# Shaping a Nanobody Against a Putative Quinol Monooxygenase

How does a protein grip a surface that mixes oily side chains with charged ones? Covering hydrocarbon is generally rewarding, but every polar group stripped of water needs a new partner. That is the problem posed by this patch of helices, strands and loop on a putative quinol monooxygenase from Phaeobacter.

Target sequence: MQEAIIVTIKPIRETREAIISMLKEMIRKTQDFPGCLTARFLDSQDRKELVIFQVWDSSEALEAYLTWRAERGDFMQINDYIEEEQVFRTYSVLV

Starting nanobody: QVQLQESGGGLVQPGGSLRLSCAASGTIENILLMGWYRQAPGKERELVASIFNSGNTKYAESVEGRFTISRDNVKNTLYLQMNSLKPEDTAMYYCRDILTNSWGQGTQVTVSS

The two are predicted to dock like this:
């Protein structure tokens, strides 16, 4: 069953462009990770929220990806650029 | 933020059993991947077991078949059932929210005659 993940990030204003550049590079590589069906990086209209939207072939593929990112320290790397903890939510894909 | 608190450690004889608990509070809906880690004296922390929000589990080779990780989503509690305990299992055991790198304070497990 396909799984989606939405990650919501509130960037620190003064370093917003730095985290956007960093996440663009990370998301580009996510698109090639086994089981990734799509990965998009989105900005809110008021520019206060960044969203990462991904769809995965299976929950196992998503878990492998998240584990790989965590082991690299990638989630910790962005902590200096965000106002509060990232929000992660997963969804089963219905259509 | 997630707050994590371990309990259930203690002194047990070889071959005995313990059940560790990790109570989670705060932004618990944000937790996708949780794990139990342990640190023996003079050693680095090591992953013992992990559980993904899908229910998938993984275990260190040294504990597979003896330990069982599980999660109660109603009580927001992570468990580690430890059976057939050995002196080598003696360590401080920690609960972790892996994606946010949030740790509990630990609970001591001592396996000794």
């Amino acid at each position: 069953m396909q799984e989606a993940i939405i990650v919501t990030i509130k960037p620190i204003r003064e370093t917003r462009e730095a985290i956007i550049s960093m996440l663009k590079e990370m998301i580009r590589k996510t698109q090639d990770f086994p089981g990734c069906l799509t990965a998009r990086f989105l900005d809110s209209q008021d520019r206060k929220e960044l969203v990462i939207f991904q769809v995965w072939d299976s929950s196992e593929a998503l878990e492998a990806y998240l584990t790989w990112r965590a082991e690299r320290g990638d989630f910790m790397q962005i902590n200096d650029y965000i106002e509060e903890e990232q929000v992660f939510r997963t969804y089963s894909v219905l259509v | 933020q997630v707050q994590l608190q371990e309990s259930g450690g203690g002194l047990v004889q070889p071959g005995g059993s313990l059940r560790l608990s990790c109570a989670a509070s705060g932004t618990i809906e944000n937790i996708l991947l949780m794990g139990w880690y342990r640190q023996a004296p003079g050693k680095e922390r090591e992953l013992v077991a992990s559980i993904f929000n899908s229910g998938n589990t993984k275990y260190a080779e040294s504990v597979e078949g003896r330990f069982t990780i599980s999660r109660d989503n109603v009580k927001n509690t992570l468990y580690l059932q430890m059976n057939s305990l050995k002196p080598e299992d003696t360590a401080m055991y920690y609960c972790r929210d892996i994606l946010t790198n949030s740790w509990g304070q630990g609970t001591q497990v001592t396996v000794s005659s």

All structures and outcomes here are computed, not measured. Numbering runs sequentially along each chain, without an antibody scheme. Substitutions are always in the binder, and the residues they contact are the target's. Each trial modifies the incumbent, the best design so far, and is compared with it.

## Trial 1

Q: The binder's Leu32, in CDR1, rests against the target's Phe88 and Thr90. What happens with tyrosine in place of Leu32?

A: The variant ranks far lower, and no reliable pose emerges. The larger, rigid ring may not fit.

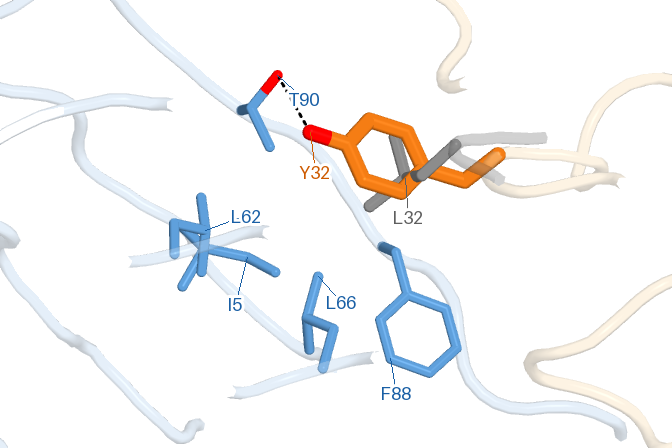
Tyrosine in place of Leu32 near Phe88 and Thr90, with the old side chain gray, the new one orange and target residues blue. Only one of the repeated predictions is pictured each time, with dashes for its possible hydrogen bonds; only those that persist from model to model count as bonds in the text.

## Trial 2

Q: In CDR2, Phe52 contacts the target's Leu62, Glu63 and Leu66, while Asn56 hydrogen-bonds to Glu63. In CDR3, Leu99 meets Leu66, Phe75 and Phe88, and Asn101 meets Met76. What about tyrosine in place of Phe52, histidine in place of Asn56, phenylalanine in place of Leu99 and arginine in place of Asn101?

A: The calculation strongly disfavors them. The pose shifts: Tyr52 loses Leu62, Phe99 loses Leu66, and Arg101 moves to Asn79 and Glu85, though His56 keeps its bond. Added bulk may unseat the binder.

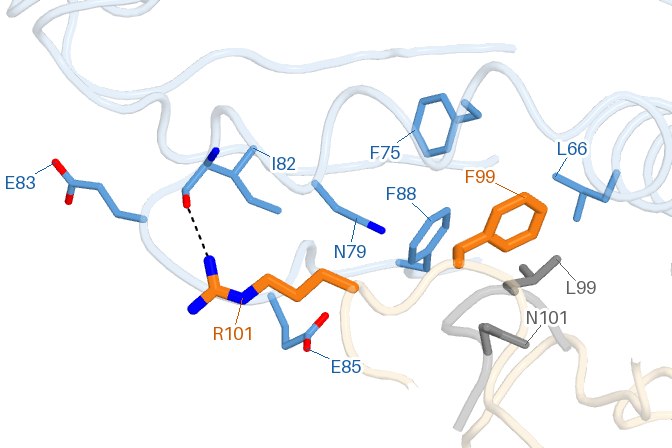
Phenylalanine in place of Leu99 and arginine in place of Asn101, near Leu66, Phe75 and Glu85.

## Trial 3

Q: CDR1's Thr27 only grazes the target's Glu85. How does valine in place of Thr27 fare alongside glutamate in place of Phe52, aspartate in place of Asn56 and histidine in place of Asn101, changing contacts around Glu63 and Met76?

A: The predicted effect is strongly negative, with no dependable pose. Trading an aromatic ring for an acid beside Glu63 is one suspect among several.

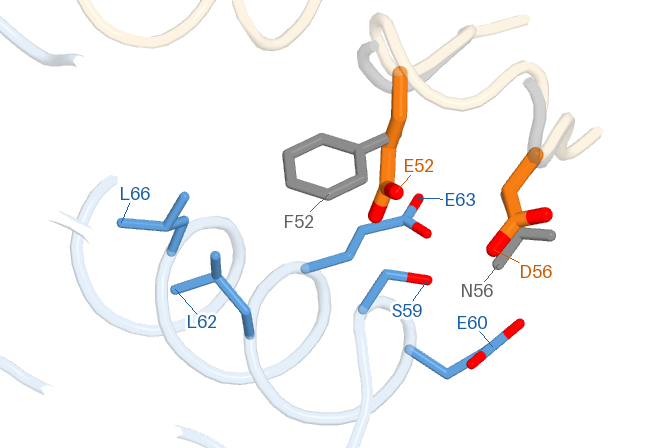
Glutamate in place of Phe52 and aspartate in place of Asn56, laid onto the earlier pose near Glu63 and Leu66.

## Trial 4

Q: CDR3's Thr100 lies against the target's Glu85. What does histidine in place of Thr100 do?

A: It is predicted to strengthen binding and joins the incumbent. His100 keeps Glu85, reaches Phe88 and hydrogen-bonds to the Gln86 backbone. A ring that can both pack and bond seems suited to this mixed surface.

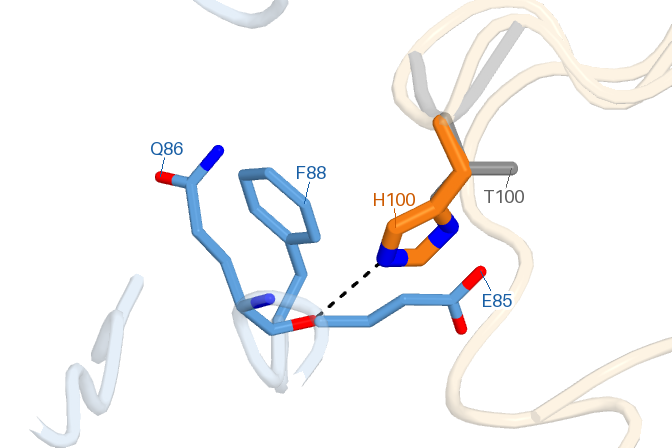
Histidine in place of Thr100, near Glu85, Gln86 and Phe88.

## Trial 5

Q: CDR2's Asn53 hydrogen-bonds to the target's Thr90. What follows from tyrosine in place of Asn53?

A: The design ranks higher and becomes the incumbent. Tyr53 packs against Leu62 and Thr90 and hydrogen-bonds to Glu3. These gains apparently outweigh losing the old bond and a salt bridge between the binder's Glu29 and the target's Arg89.

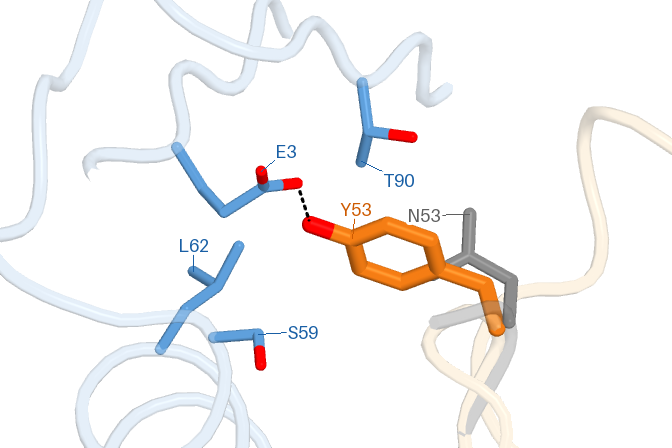
Tyrosine in place of Asn53, near Glu3, Leu62 and Thr90.

## Trial 6

Q: CDR1's Leu33 brushes the target's Glu63 and Thr67, while Phe52, Tyr53 and His100 make the contacts just described. Consider asparagine in place of Leu33, serine in place of Phe52, phenylalanine in place of Tyr53 and alanine in place of His100. What results?

A: This set is expected to hurt greatly, and the model finds no convincing pose. Removing two rings and a hydroxyl probably strips away too much contact.

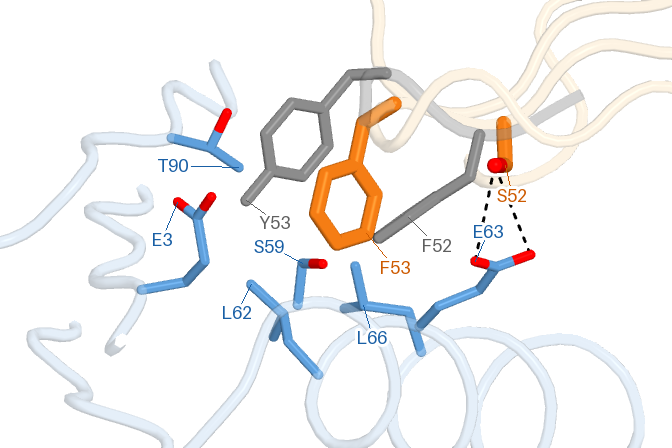
Phenylalanine in place of Tyr53 and serine in place of Phe52, near Glu3, Leu62 and Leu66.

## Trial 7

Q: In CDR1, Ile28 has no steady partner, Glu29 grazes the target's Phe88, and Asn30 touches Val87 and bonds to the Gln86 and Phe88 backbones. CDR3's Ile98 skims Ala70. What about threonine in place of Ile28, serine in place of Glu29, aspartate in place of Asn30 and valine in place of Ile98?

A: The calculation favors the set, and all four enter the incumbent. Thr28 makes a backbone hydrogen bond to Arg89. Ser29 touches Val87 and bonds to the Phe88 backbone. Asp30 pairs backbones with Phe88, packs against Phe88 and Arg89, and bonds to the Thr90 backbone. The binder's Val2 and Thr27 gain bonds to Glu85, while Val98 remains peripheral. CDR1 seems to fit the target's strand better, though no single substitution can claim the credit.

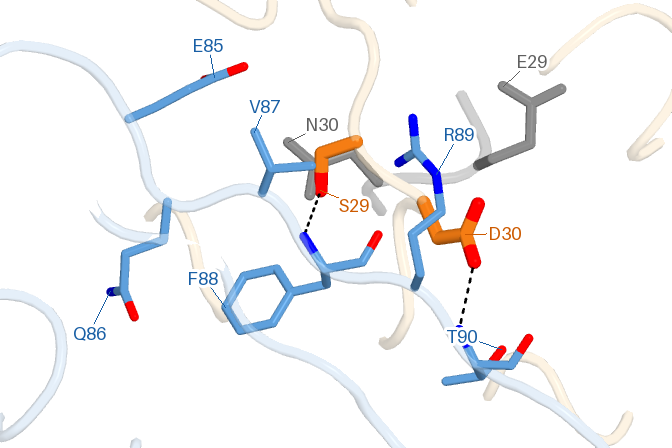
Aspartate in place of Asn30 and serine in place of Glu29, along Val87 to Thr90.

## Trial 8

Q: Asp30 lies along that strand, Tyr53 reaches the target's Glu3, and Leu99 and Asn101 meet Phe75 and Met76, respectively. How do asparagine in place of Asp30, phenylalanine in place of Tyr53, threonine in place of Leu99 and leucine in place of Asn101 fare?

A: Together they are predicted to weaken binding sharply. Asn30 keeps its hydrogen bonds and Leu101 adds Phe75, but Phe53 loses Glu3 and Leu62, and Thr99 loses Leu66. Those losses plausibly dominate.

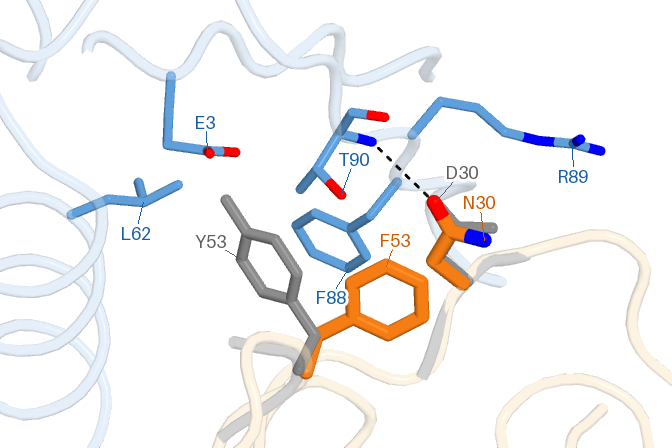
Asparagine in place of Asp30 and phenylalanine in place of Tyr53, near Glu3, Phe88 and Thr90.

## Trial 9

Q: Thr27 bonds to the target's Glu85, Ser29 bonds to Phe88, Phe52 covers Leu62 and Leu66, and Val98 skims Ala70. What comes of asparagine in place of Thr27, leucine in place of Ser29, asparagine in place of Phe52 and proline in place of Val98?

A: The variant ranks much lower and has no trustworthy pose. All three CDRs change, so the cause is unresolved.

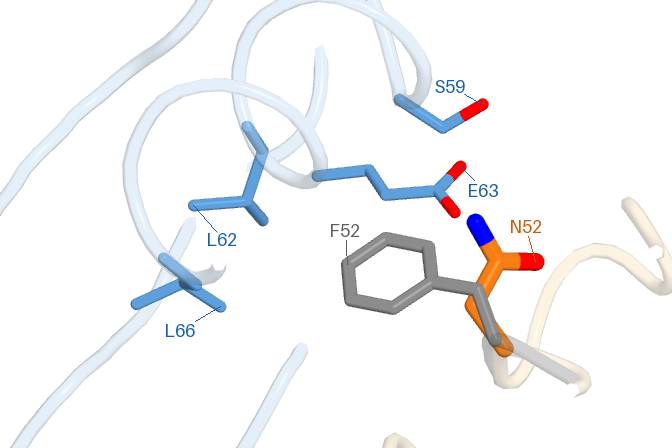
Asparagine in place of Phe52, laid onto the earlier pose near Leu62, Glu63 and Leu66.

## Trial 10

Q: Asn56 touches and hydrogen-bonds to the target's Glu63. What about aspartate in place of Asn56 alone?

A: The predicted effect is about neutral, and the incumbent stays. Asp56 still touches Glu63, but the bond gives way to neighboring like charges. The contacts do not explain this tolerance.

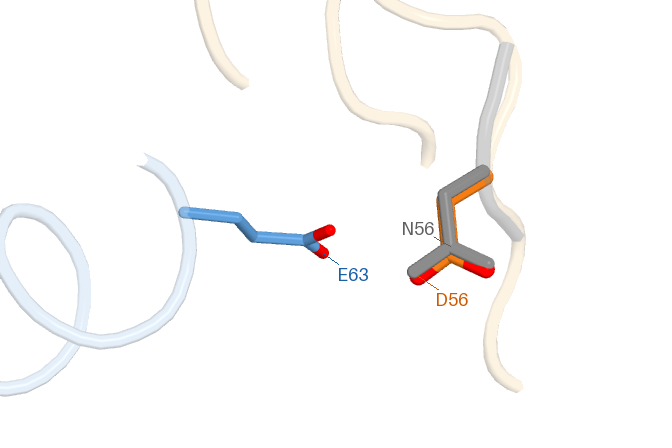
Aspartate in place of Asn56, beside Glu63.

## Trial 11

Q: Asn101 rests on the target's Met76. How does proline in place of Asn101 compare?

A: The calculation disfavors it. Pro101 keeps Met76 and adds Phe75, so the cost may lie in proline's constraint on the CDR3 backbone.

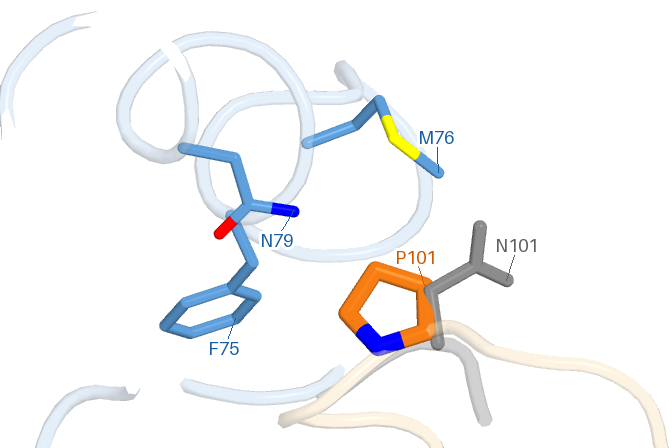
Proline in place of Asn101, near Phe75 and Met76.

## Trial 12

Q: CDR1's Gly26 grazes the target's Glu85, while Leu32, Leu99 and His100 all touch Phe88. What happens with aspartate in place of Gly26, tyrosine in place of Leu32, methionine in place of Leu99 and aspartate in place of His100?

A: Binding is predicted to weaken greatly, and no pose is credible. Tyr32 was already strongly disfavored alone, and two acids near Glu85 may add repulsion.

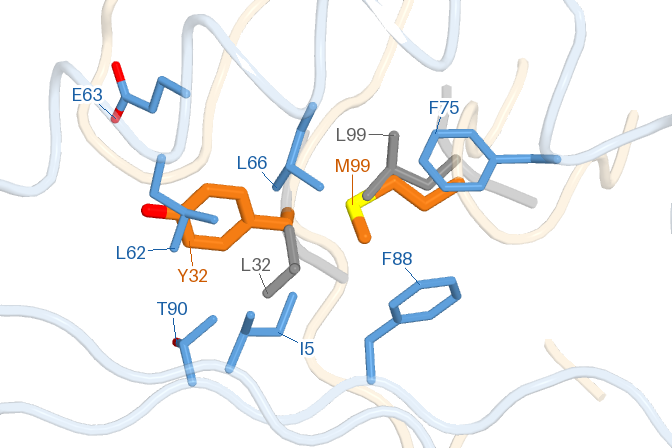
Methionine in place of Leu99 and tyrosine in place of Leu32, near Leu66, Phe75 and Phe88.

## Trial 13

Q: Asp30 engages the target's Phe88, Arg89 and Thr90. What does leucine in place of Asp30 do?

A: It ranks lower. Leu30 keeps the backbone pairing and touches Thr90, but loses the bond to Thr90 and the packing against Phe88 and Arg89. A small polar side chain apparently fits this strand better.

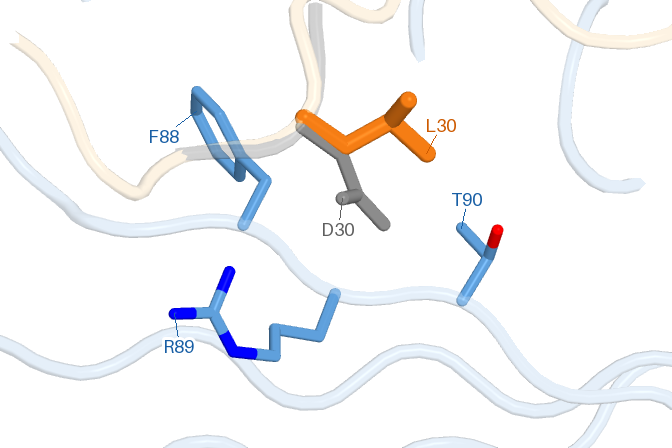
Leucine in place of Asp30, near Phe88, Arg89 and Thr90.

## Trial 14

Q: Ser29 and Asp30 bond to the target's strand, CDR2's Ser54 brushes Ser59, and Asn56 bonds to Glu63. What about arginine in place of Ser29, leucine in place of Asp30, glutamate in place of Ser54 and glycine in place of Asn56?

A: The predicted effect is large and negative. Arg29 approaches the target's Arg89, Glu54 approaches Glu3, and Leu30 and Gly56 keep only glancing contact. Repulsion and lost CDR1 hydrogen bonds probably compound each other.

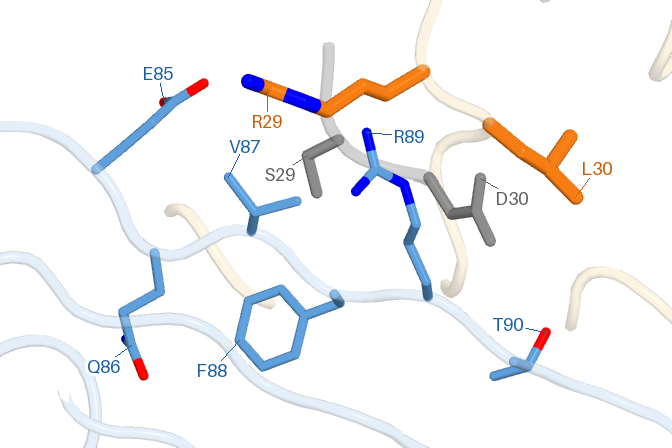
Arginine in place of Ser29 and leucine in place of Asp30, near Val87, Phe88 and Arg89.

## Trial 15

Q: Thr27 bonds to the target's Glu85, Leu32 covers Phe88 and Thr90, and Phe52 and Tyr53 share Leu62. How do asparagine in place of Thr27, methionine in place of Leu32, serine in place of Phe52 and tryptophan in place of Tyr53 fare?

A: They are expected to hurt. The pose shifts, leaving Asn27 and Met32 without steady partners. Ser52 bonds to Glu63, and Trp53 takes up Glu63 and Leu66, perhaps partly standing in for the missing phenylalanine.

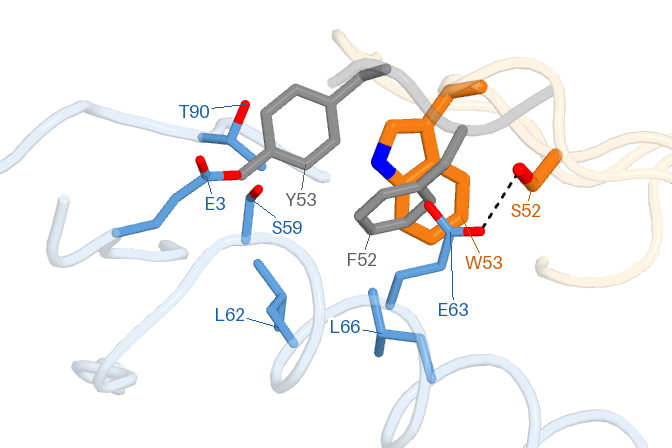
Tryptophan in place of Tyr53 and serine in place of Phe52, near Leu62, Glu63 and Leu66.

## Trial 16

Q: Thr28 makes a backbone hydrogen bond to the target's Arg89. What follows from isoleucine in place of Thr28?

A: The ranking is essentially unchanged, so threonine stays. Ile28 keeps the bond and adds Val87. A bond made by the backbone presumably depends little on the side chain.

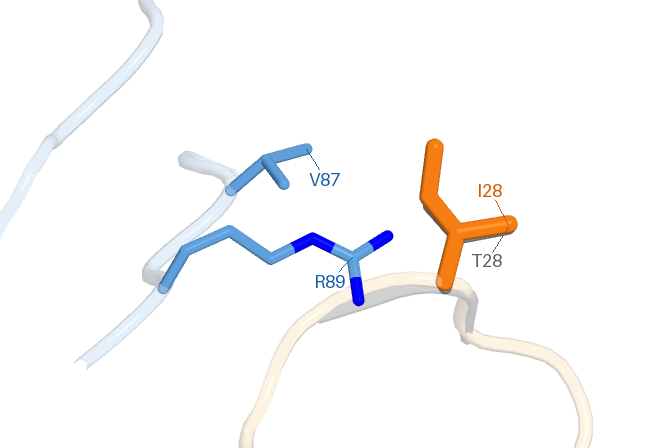
Isoleucine in place of Thr28, near Val87 and Arg89.

## Trial 17

Q: Leu99 sits among the target's Leu66, Phe75 and Phe88. What about lysine in place of Leu99?

A: It is strongly disfavored by the calculation. Lys99 still touches both rings but loses Leu66, and the binder's His100 trades its Gln86 bond for one to Glu85. Placing a charge in this oily cluster is probably costly.

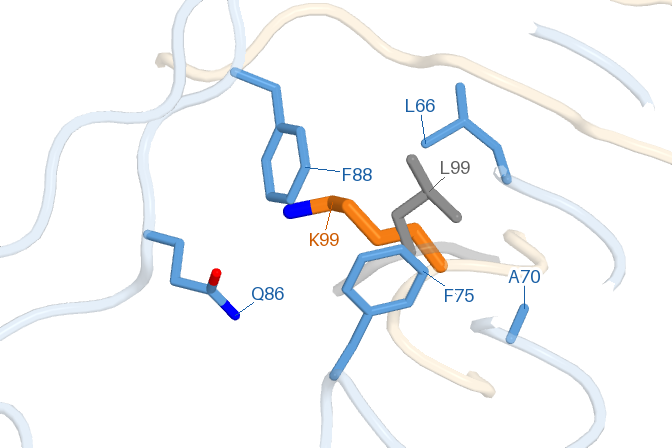
Lysine in place of Leu99, near Leu66, Phe75 and Phe88.

## Trial 18

Q: Phe52 spans the target's Leu62, Glu63 and Leu66. What does asparagine in place of Phe52 do alone?

A: It is predicted to weaken binding. Asn52 bonds to Glu63 but leaves both leucines, and the neighboring Tyr53 loses its packing. One hydrogen bond seems poor compensation for that hydrophobic cover.

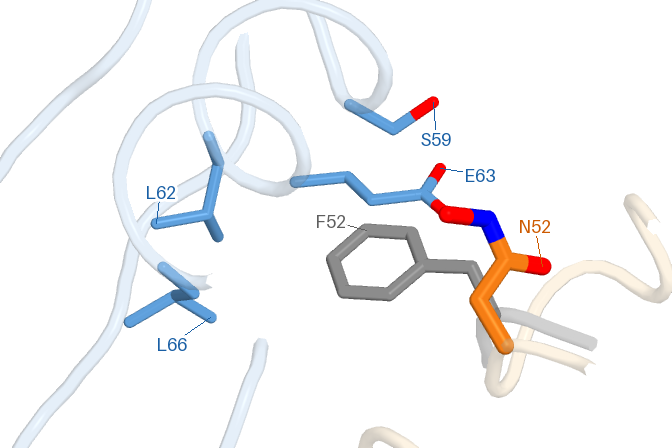
Asparagine in place of Phe52, near Leu62, Glu63 and Leu66.

## What the Target Asks of a Binder

The best design is the incumbent from trial 7, carrying Thr28, Ser29, Asp30, Tyr53, Val98 and His100. It ranks far higher than the start, and its interface is predicted with confidence.

Final nanobody: QVQLQESGGGLVQPGGSLRLSCAASGTTSDILLMGWYRQAPGKERELVASIFYSGNTKYAESVEGRFTISRDNVKNTLYLQMNSLKPEDTAMYYCRDVLHNSWGQGTQVTVSS

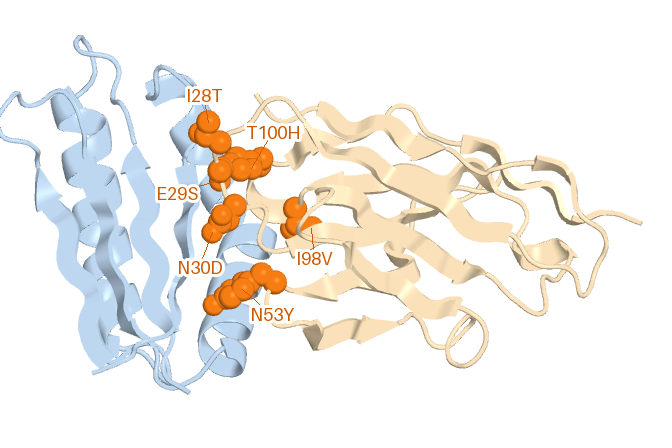
The final complex, with the target pale blue, the binder pale orange and side chains that differ from the start as orange spheres.

The predictions favor hydrophobic cover from the binder's Leu32, Phe52 and Leu99 over the target's Leu62, Leu66, Phe75 and Phe88. They favor rings that also hydrogen-bond: Tyr53 toward the target's Glu3, and His100 toward its Gln86 backbone. Along the strand from Val87 to Thr90, they favor a CDR1 with small polar residues at positions 29 and 30, although only position 30 is tested alone.

Binder position 28 tolerates isoleucine, and position 56 tolerates aspartate. The calculations advise against tyrosine at 32, leucine at 30, a small polar residue at 52, lysine at 99 and proline at 101.